# Side-chain changes in a minibinder against a probable molybdenum cofactor guanylyltransferase

The target was a probable molybdenum cofactor guanylyltransferase from Flavobacteriales.

Target sequence: MKAIIIAGGKSSRMGQDKASMILGRKTLIQHIIDNLSFVFDEIFISGNHSNYPISKGIIKDVTTQKGPMGGIRSALEFCQEDIFVCSCDMPFVSSDLIENILQKKVEYRINVVRFGEKIYPVLGIYPFSILNDLKKTIDNGNLRMTSFLEQQNAHYIDFEDSFEHQLLNINTPENFRNAEIIFNKNL

Starting binder sequence: MEGLTSPERIAVFAAQLRSRFNRAYERRVAERGGDPAKFTPADRALLARLAESFRNELEDFRDRERARQ

Backbone model:
Amino acid sequence: MKAIIIAGGKSSRMGQDKASMILGRKTLIQHIIDNLSFVFDEIFISGNHSNYPISKGIIKDVTTQKGPMGGIRSALEFCQEDIFVCSCDMPFVSSDLIENILQKKVEYRINVVRFGEKIYPVLGIYPFSILNDLKKTIDNGNLRMTSFLEQQNAHYIDFEDSFEHQLLNINTPENFRNAEIIFNKNL
Amino acid sequence: MEGLTSPERIAVFAAQLRSRFNRAYERRVAERGGDPAKFTPADRALLARLAESFRNELEDFRDRERARQ
């Protein structure tokens, strides 16, 4: 199975390219690549940035401003198989969590992480079989990930409180400060 | 790791990294029919990269432990 980092869109809320921000000795994207590399042999980045660290390549997202759905569509079209997707803003997702997803996956369904009431649409498995429905949804202007997951009868993989810190999204300066606190505590 | 000394925390973290590497190694062995002699050059390059990442991450962890004190 190929792993795809969804890195689409501009990171203007952070005031700089989020993927190139440094946490410890590595960029956020390098943390994610390293964690994926424990599980996957082939890692691609879906986005329009050219300055990513070592990966198998960049899948150009030609569906401009369609958000994560566009990135996932482009990745399914490129790979022609089931894919594992991960957001570029989740540097703490461990190989243990990824292996848990692979163990608990249900075939022929979208499988994504859930923590309490929060759904993580860009952390899980997207089967090739949903590509045509995804294309139709995008073409109709329906860009809400959770609506698409519900329509597709997605399988939600529930994670316990011990995983909470691994699911931290870095989307704001406050999120980044929280990430630094967690990282520097060596938790 | 609560209540542990810095040497103890470093030992626990090193053990966690070693466990992650061992699972990655064993999964790739299983993909090669249980025979590591069948590793491709790509397999060996990937494992070497993971081993280097392990060492760097452990060194960074040690540096953060020193700064925390």
């Amino acid at each position: 199975m190929k792993a795809i980092i969804i890195a689409g869109g501009k990171s203007s809320r952070m005031g700089q390219d989020k993927a190139s921000m440094i946490l410890g000795r590595k960029t956020l994207i390098q943390h994610i690549i390293d964690n994926l590399s424990f599980v996957f042999d082939e890692i691609f980045i879906s986005g329009n940035h050219s300055n990513y660290p070592i990966s198998k390549g960049i899948i150009k997202d030609v569906t401009t401003q369609k958000g994560p759905m566009g990135g996932i569509r482009s990745a399914l079209e490129f790979c022609q198989e089931d894919i594992f997707v991960c957001s570029c803003d989740m540097p703490f997702v461990s190989s243990d969590l990824i292996e848990n997803i692979l163990q608990k996956k249900v075939e022929y369904r979208i499988n994504v992480v859930r923590f309490g009431e929060k759904i993580y649409p860009v952390l899980g498995i997207y089967p090739f079989s949903i590509l045509n429905d995804l294309k139709k949804t995008i073409d109709n202007g329906n860009l809400r990930m959770t609506s698409f997951l519900e329509q597709q009868n997605a399988h939600y993989i529930d994670f316990e409180d011990s995983f909470e810190h691994q699911l931290l999204n870095i989307n704001t300066p406050e999120n980044f400060r929280n990430a630094e606190i967690i990282f520097n505590k060596n938790l | 790791m609560e209540g542990l000394t810095s040497p103890e925390r470093i030992a626990v973290f090193a053990a966690q990294l070693r466990s992650r590497f061992n699972r990655a190694y064993e999964r790739r062995v299983a993909e090669r029919g249980g025979d590591p002699a069948k590793f491709t050059p790509a397999d060996r390059a990937l494992l070497a990269r993971l081993a280097e990442s392990f060492r760097n991450e452990l060194e960074d962890f040690r540096d953060r432990e020193r700064a925390r004190q």

All structures, and the effects on binding drawn from them, were computed rather than measured.

## Tryptophan in place of Phe21

Predicted binding with tryptophan in place of Phe21 resembled that of the parent, here the starting binder. Phe21, in the binder's first helix, had only grazed target Phe38. The candidate could not be placed reliably, leaving its contacts uncertain, and was set aside.

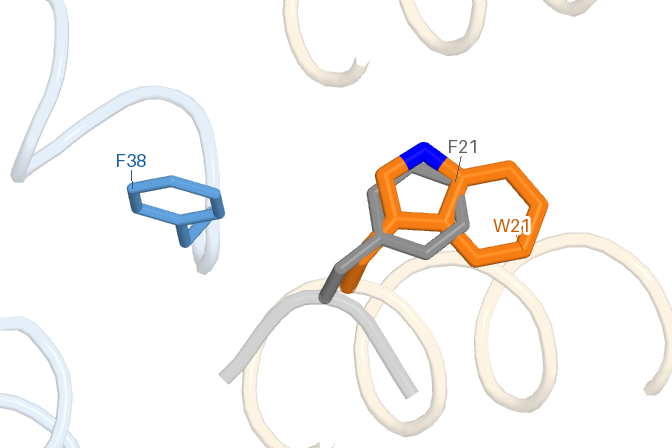
Tryptophan (orange) in place of Phe21 (gray), with target Phe38 (blue). Dashes in these pictures mark polar contacts in a single prediction; the text counts only contacts that most of the models share.

## Isoleucine in place of Ser53

Isoleucine in place of Ser53 greatly improved predicted binding. The serine, in the second helix, had scarcely reached target Lys26 and Asp34, whereas isoleucine packed against target Asp34 and Phe38. Binder Arg20 also gained packing against target Asp96. The larger, nonpolar side chain probably covered the aromatic ring better than serine could. This candidate became the parent.

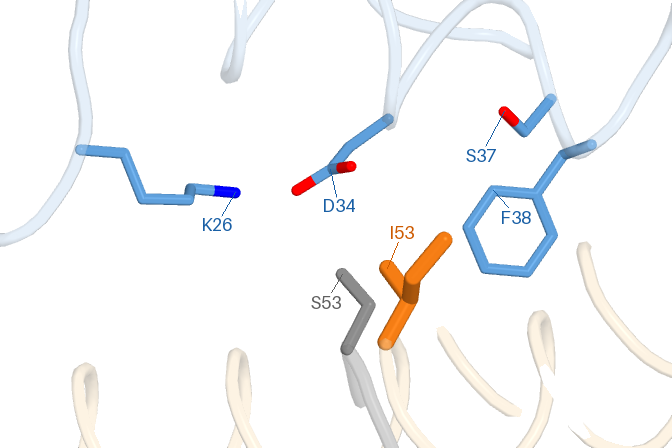
Isoleucine in place of Ser53, with target Lys26, Asp34, Ser37 and Phe38.

## Methionine in place of Glu57

Given methionine in place of Glu57, the binder was expected to bind less strongly. The second-helix glutamate had formed a salt bridge with target Lys26, although it lay near the like charge of target Asp34. Methionine rested against target Asp34 and Phe38, and the binder adopted a different pose. The new packing apparently did not make up for the lost charge pairing, and the parent was retained.

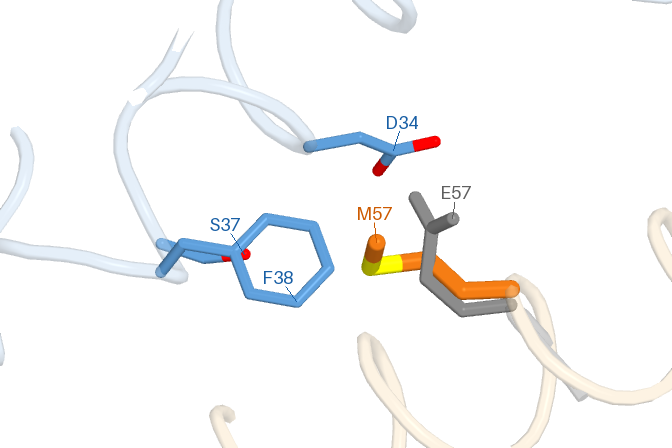
Methionine in place of Glu57, with target Asp34, Ser37 and Phe38 and the parent laid onto the new pose.

## Alanine in place of Arg23

Modelled binding strength with alanine in place of Arg23 was lower than the parent's. From the first helix, arginine had formed salt bridges with target Asp96 and Glu99, while alanine made no lasting contact. Binder Arg20 also lost its hold on target Asp96, though binder Arg49 gained a hydrogen bond to target Ser37. The acidic patch seemed to need a long, positive partner, and Arg23 stayed.

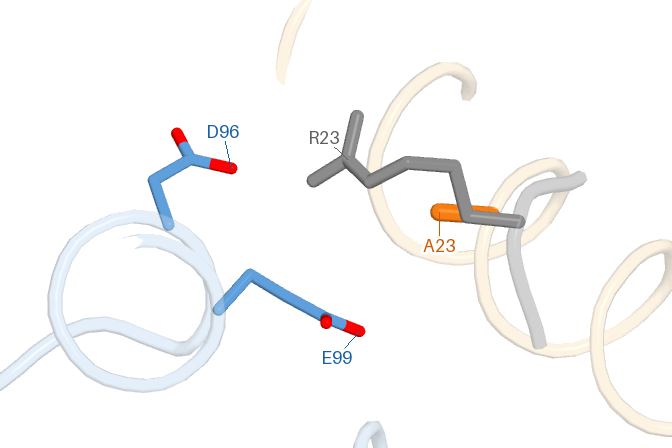
Alanine in place of Arg23, with target Asp96 and Glu99.

## Glutamate in place of Asp63

For glutamate in place of Asp63, binding was predicted to hold. The second-helix aspartate had formed a salt bridge with target Arg25, which the longer glutamate only brushed. Binder Glu59 and Asp60 also paired with that arginine and may have cushioned the loss. The change was not kept.

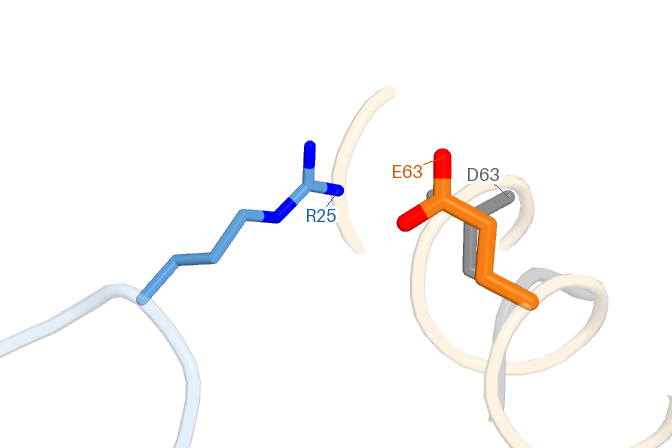
Glutamate in place of Asp63, with target Arg25.

## Glutamine in place of Asp60

The candidate with glutamine in place of Asp60 bound about as strongly as the parent in the prediction. The neutral amide preserved this second-helix position's packing against target Arg25 but gave up the salt bridge, again suggesting that neighboring acids could compensate. The parent stood.

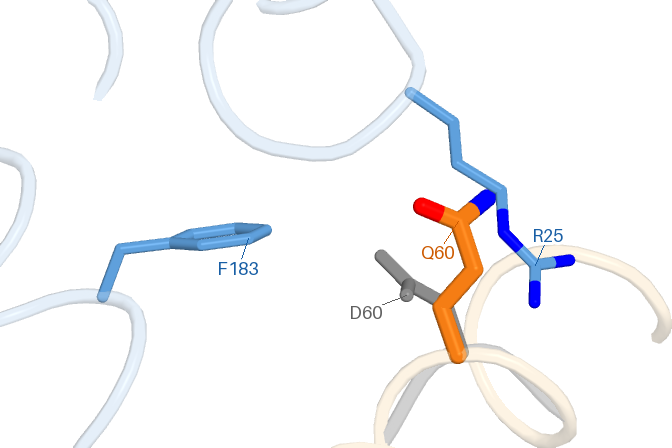
Glutamine in place of Asp60, with target Arg25 and Phe183.

## Proline in place of Leu50

Computed binding with proline in place of Leu50 trailed far behind the parent's. Leucine had packed against target Ser37 and Phe38, and proline retained only Phe38. Binder Arg9 lost its hydrogen bonds to the target backbone, and binder Arg20 its packing against target Asp96. Proline lacks the amide hydrogen that a helix needs, so it may have distorted the second helix as well as covering less surface. Leucine stayed.

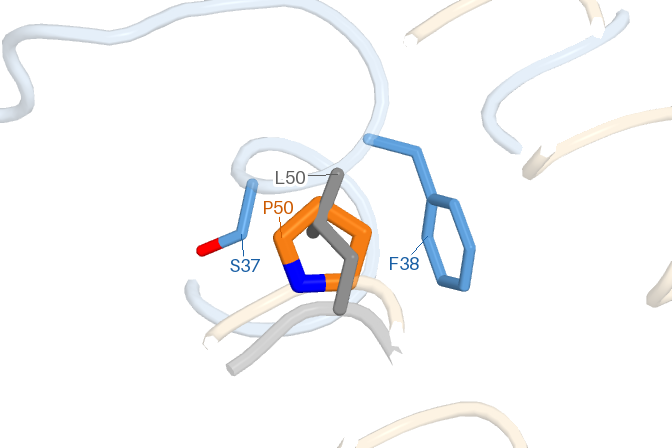
Proline in place of Leu50, with target Ser37 and Phe38.

## Aspartate in place of Arg9 and glutamate in place of Ala24

Aspartate in place of Arg9, together with glutamate in place of Ala24, severely impaired predicted binding. In the parent's first helix, Arg9 had donated hydrogen bonds to the backbone of target Lys185 and Asn186, and Ala24 had lightly touched target Phe38. Aspartate cannot donate such bonds, and glutamate may have been ill suited beside a nonpolar ring. However, the candidate had no dependable pose, and neither change could be blamed alone. Both were dropped.

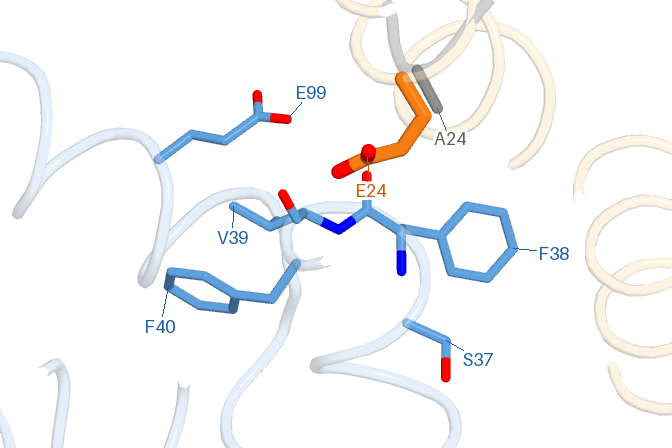
Glutamate in place of Ala24, laid onto the parent's pose, with target Ser37, Phe38, Val39, Phe40 and Glu99.

## Leucine in place of Ala24 and tryptophan in place of Ile53

With leucine in place of Ala24 and tryptophan in place of Ile53, the binder was expected to bind much less strongly. These positions had approached target Phe38 from different helices, with Ile53 also lying against target Asp34. Added bulk may have crowded the site, but no trustworthy pose emerged to show this, and the changes were not tested separately. The parent was retained.

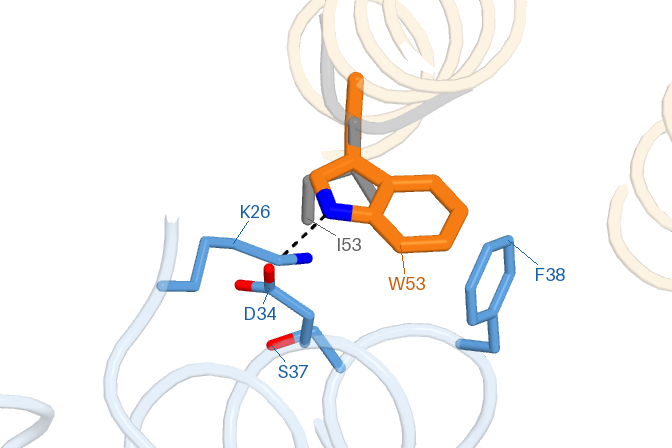
Tryptophan in place of Ile53, with target Lys26, Asp34, Ser37 and Phe38.

## Lysine in place of Arg28 and aspartate in place of Glu57

Predicted binding strength with lysine in place of Arg28 and aspartate in place of Glu57 was higher than the parent's. Lysine, in the first helix, kept the salt bridge to target Asp41. Aspartate, in the second, still paired with target Lys26 and still lay near target Asp34. These unchanged contacts did not explain the gain, and neither change could be credited alone. The candidate became the parent.

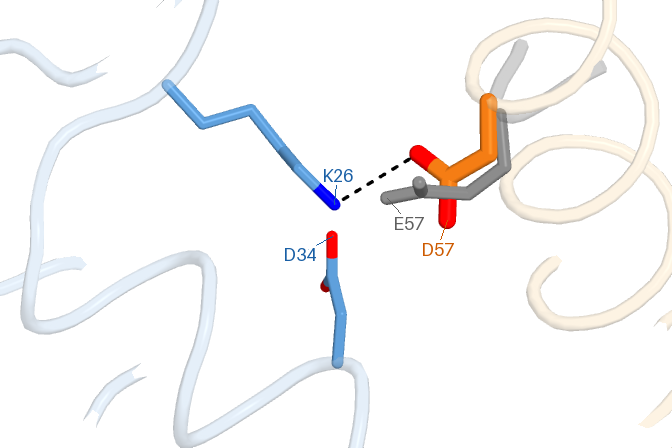
Aspartate in place of Glu57, with target Lys26 and Asp34.

## Isoleucine in place of Arg64

For isoleucine in place of Arg64, binding was predicted to fall sharply. The second-helix arginine had packed against target Phe183 and Asn186, hydrogen bonding to the Phe183 backbone and to Asn186. Isoleucine offered only packing, against target Phe183, Asn184 and Leu187. Binder Arg9 and Phe61 lost hydrogen bonds as well.

Binder Phe13 and Phe61 now reached target Leu187, and binder Arg68 bonded to the backbone of target Asn184, but these contacts apparently could not replace the original polar network. Arg64 stayed.

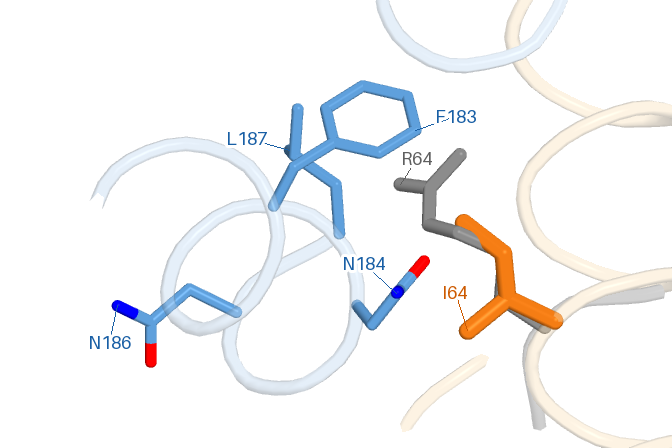
Isoleucine in place of Arg64, with target Phe183, Asn184, Asn186 and Leu187.

## Asparagine in place of Phe54

The candidate with asparagine in place of Phe54 bound more strongly than the parent in the prediction. The second-helix phenylalanine had made no consistent target contact, whereas asparagine settled against target Phe38. The smaller side chain may have fitted more easily beside the ring. Although binder Arg20 lost its salt bridge to target Asp96, this candidate became the parent.

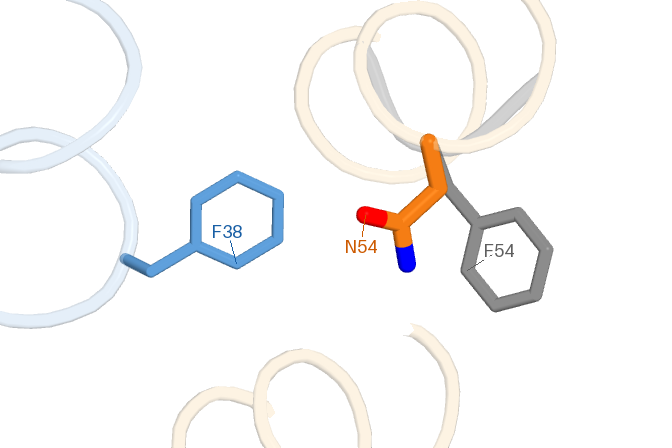
Asparagine in place of Phe54, with target Phe38.

## Histidine in place of Lys28

Modelled binding with histidine in place of Lys28 resembled the parent's. At this first-helix position, a hydrogen bond replaced the salt bridge to target Asp41, suggesting that a polar partner sufficed without a full charge. Lysine was retained.

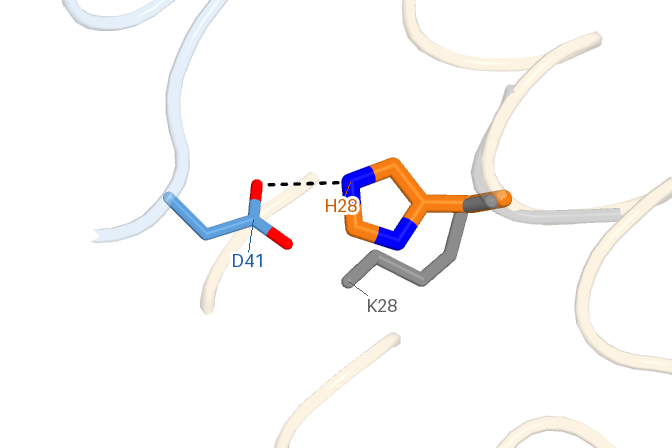
Histidine in place of Lys28, with target Asp41.

## Histidine in place of Phe61 and glutamate in place of Asp63

Histidine in place of Phe61, together with glutamate in place of Asp63, hardly moved predicted binding. Both second-helix positions kept their roles: histidine preserved the packing and backbone hydrogen bond with target Asn186, and glutamate paired with target Arg25. Binder Glu65 gained packing against target Asn186, while binder Arg9 lost its hydrogen bonds, which therefore seemed dispensable in this setting. Neither change was carried forward.

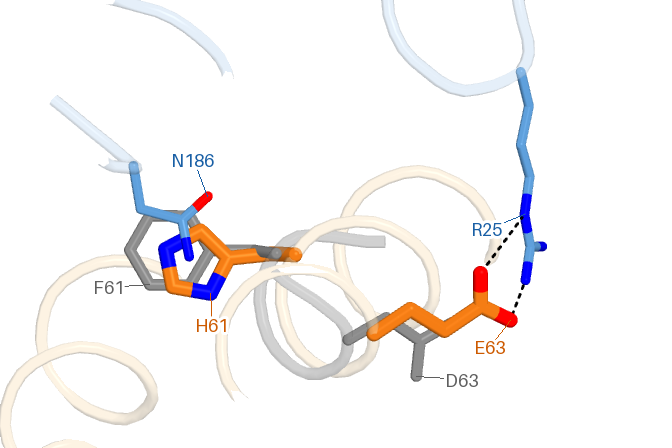
Histidine in place of Phe61 and glutamate in place of Asp63, with target Arg25 and Asn186.

## Histidine in place of Arg20 and alanine in place of Arg64

Given histidine in place of Arg20 and alanine in place of Arg64, the binder was expected to bind far less strongly. Histidine kept the first helix's contact with target Phe38 and added a hydrogen bond to target Asp96. Alanine lost all of Arg64's contacts with target Phe183, Asn184 and Asn186. Elsewhere in the binder, Asp63 and Arg68 gained contacts, but Arg9 lost its hydrogen bonds and Glu59 its salt bridge to target Arg25. The earlier isoleucine result made removal of Arg64 the likelier cause, without excluding an effect of histidine. The parent stood.

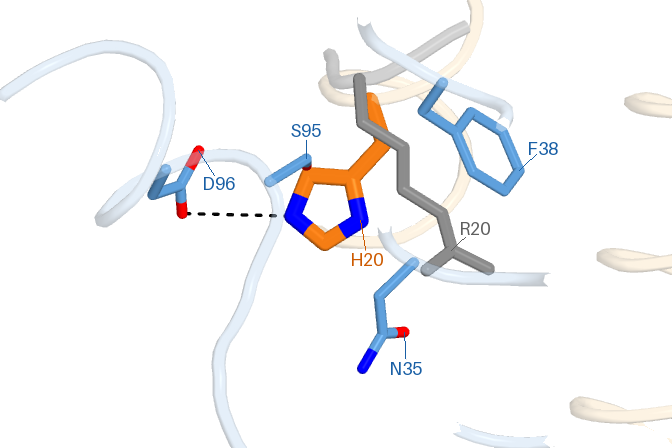
Histidine in place of Arg20, with target Asn35, Phe38, Ser95 and Asp96.

## The binder with Lys28, Ile53, Asn54 and Asp57

The best design carried lysine in place of Arg28, isoleucine in place of Ser53, asparagine in place of Phe54 and aspartate in place of Glu57. Its predicted binding far surpassed that of the starting binder, and its interface was modelled with confidence.

Final binder sequence: MEGLTSPERIAVFAAQLRSRFNRAYERKVAERGGDPAKFTPADRALLARLAEINRNDLEDFRDRERARQ

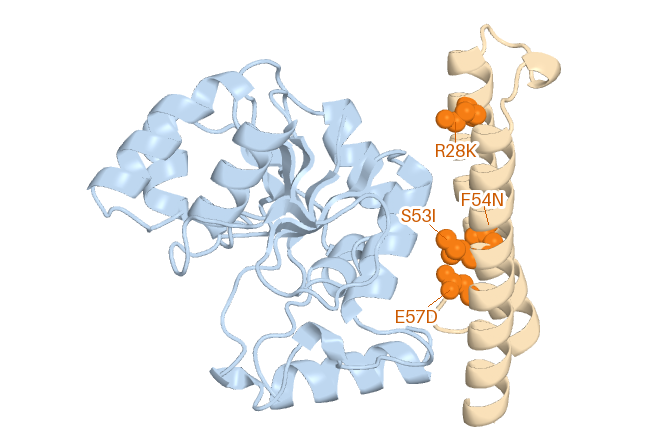
The final complex, with the target pale blue, the binder pale orange and the side chains that differ from the start as orange spheres.

Around target Phe38, the predictions favored close packing by moderately sized binder side chains: nonpolar Leu50 and Ile53, with Asn54 alongside. Beyond that patch, they favored binder Arg23 against target Asp96 and Glu99, and binder Arg64 as a long hydrogen bond donor to the target's terminal loop. They also favored an acid at binder position 57 facing target Lys26. There was more latitude at binder position 28, where lysine or histidine served target Asp41, and among the binder acids surrounding target Arg25.

The predictions disfavored proline at binder position 50 and the nonpolar replacements tried at 23, 57 and 64. Acids at 9 and 24, and greater bulk at 24 and 53, were also combinations to avoid, although each was assessed only as a pair.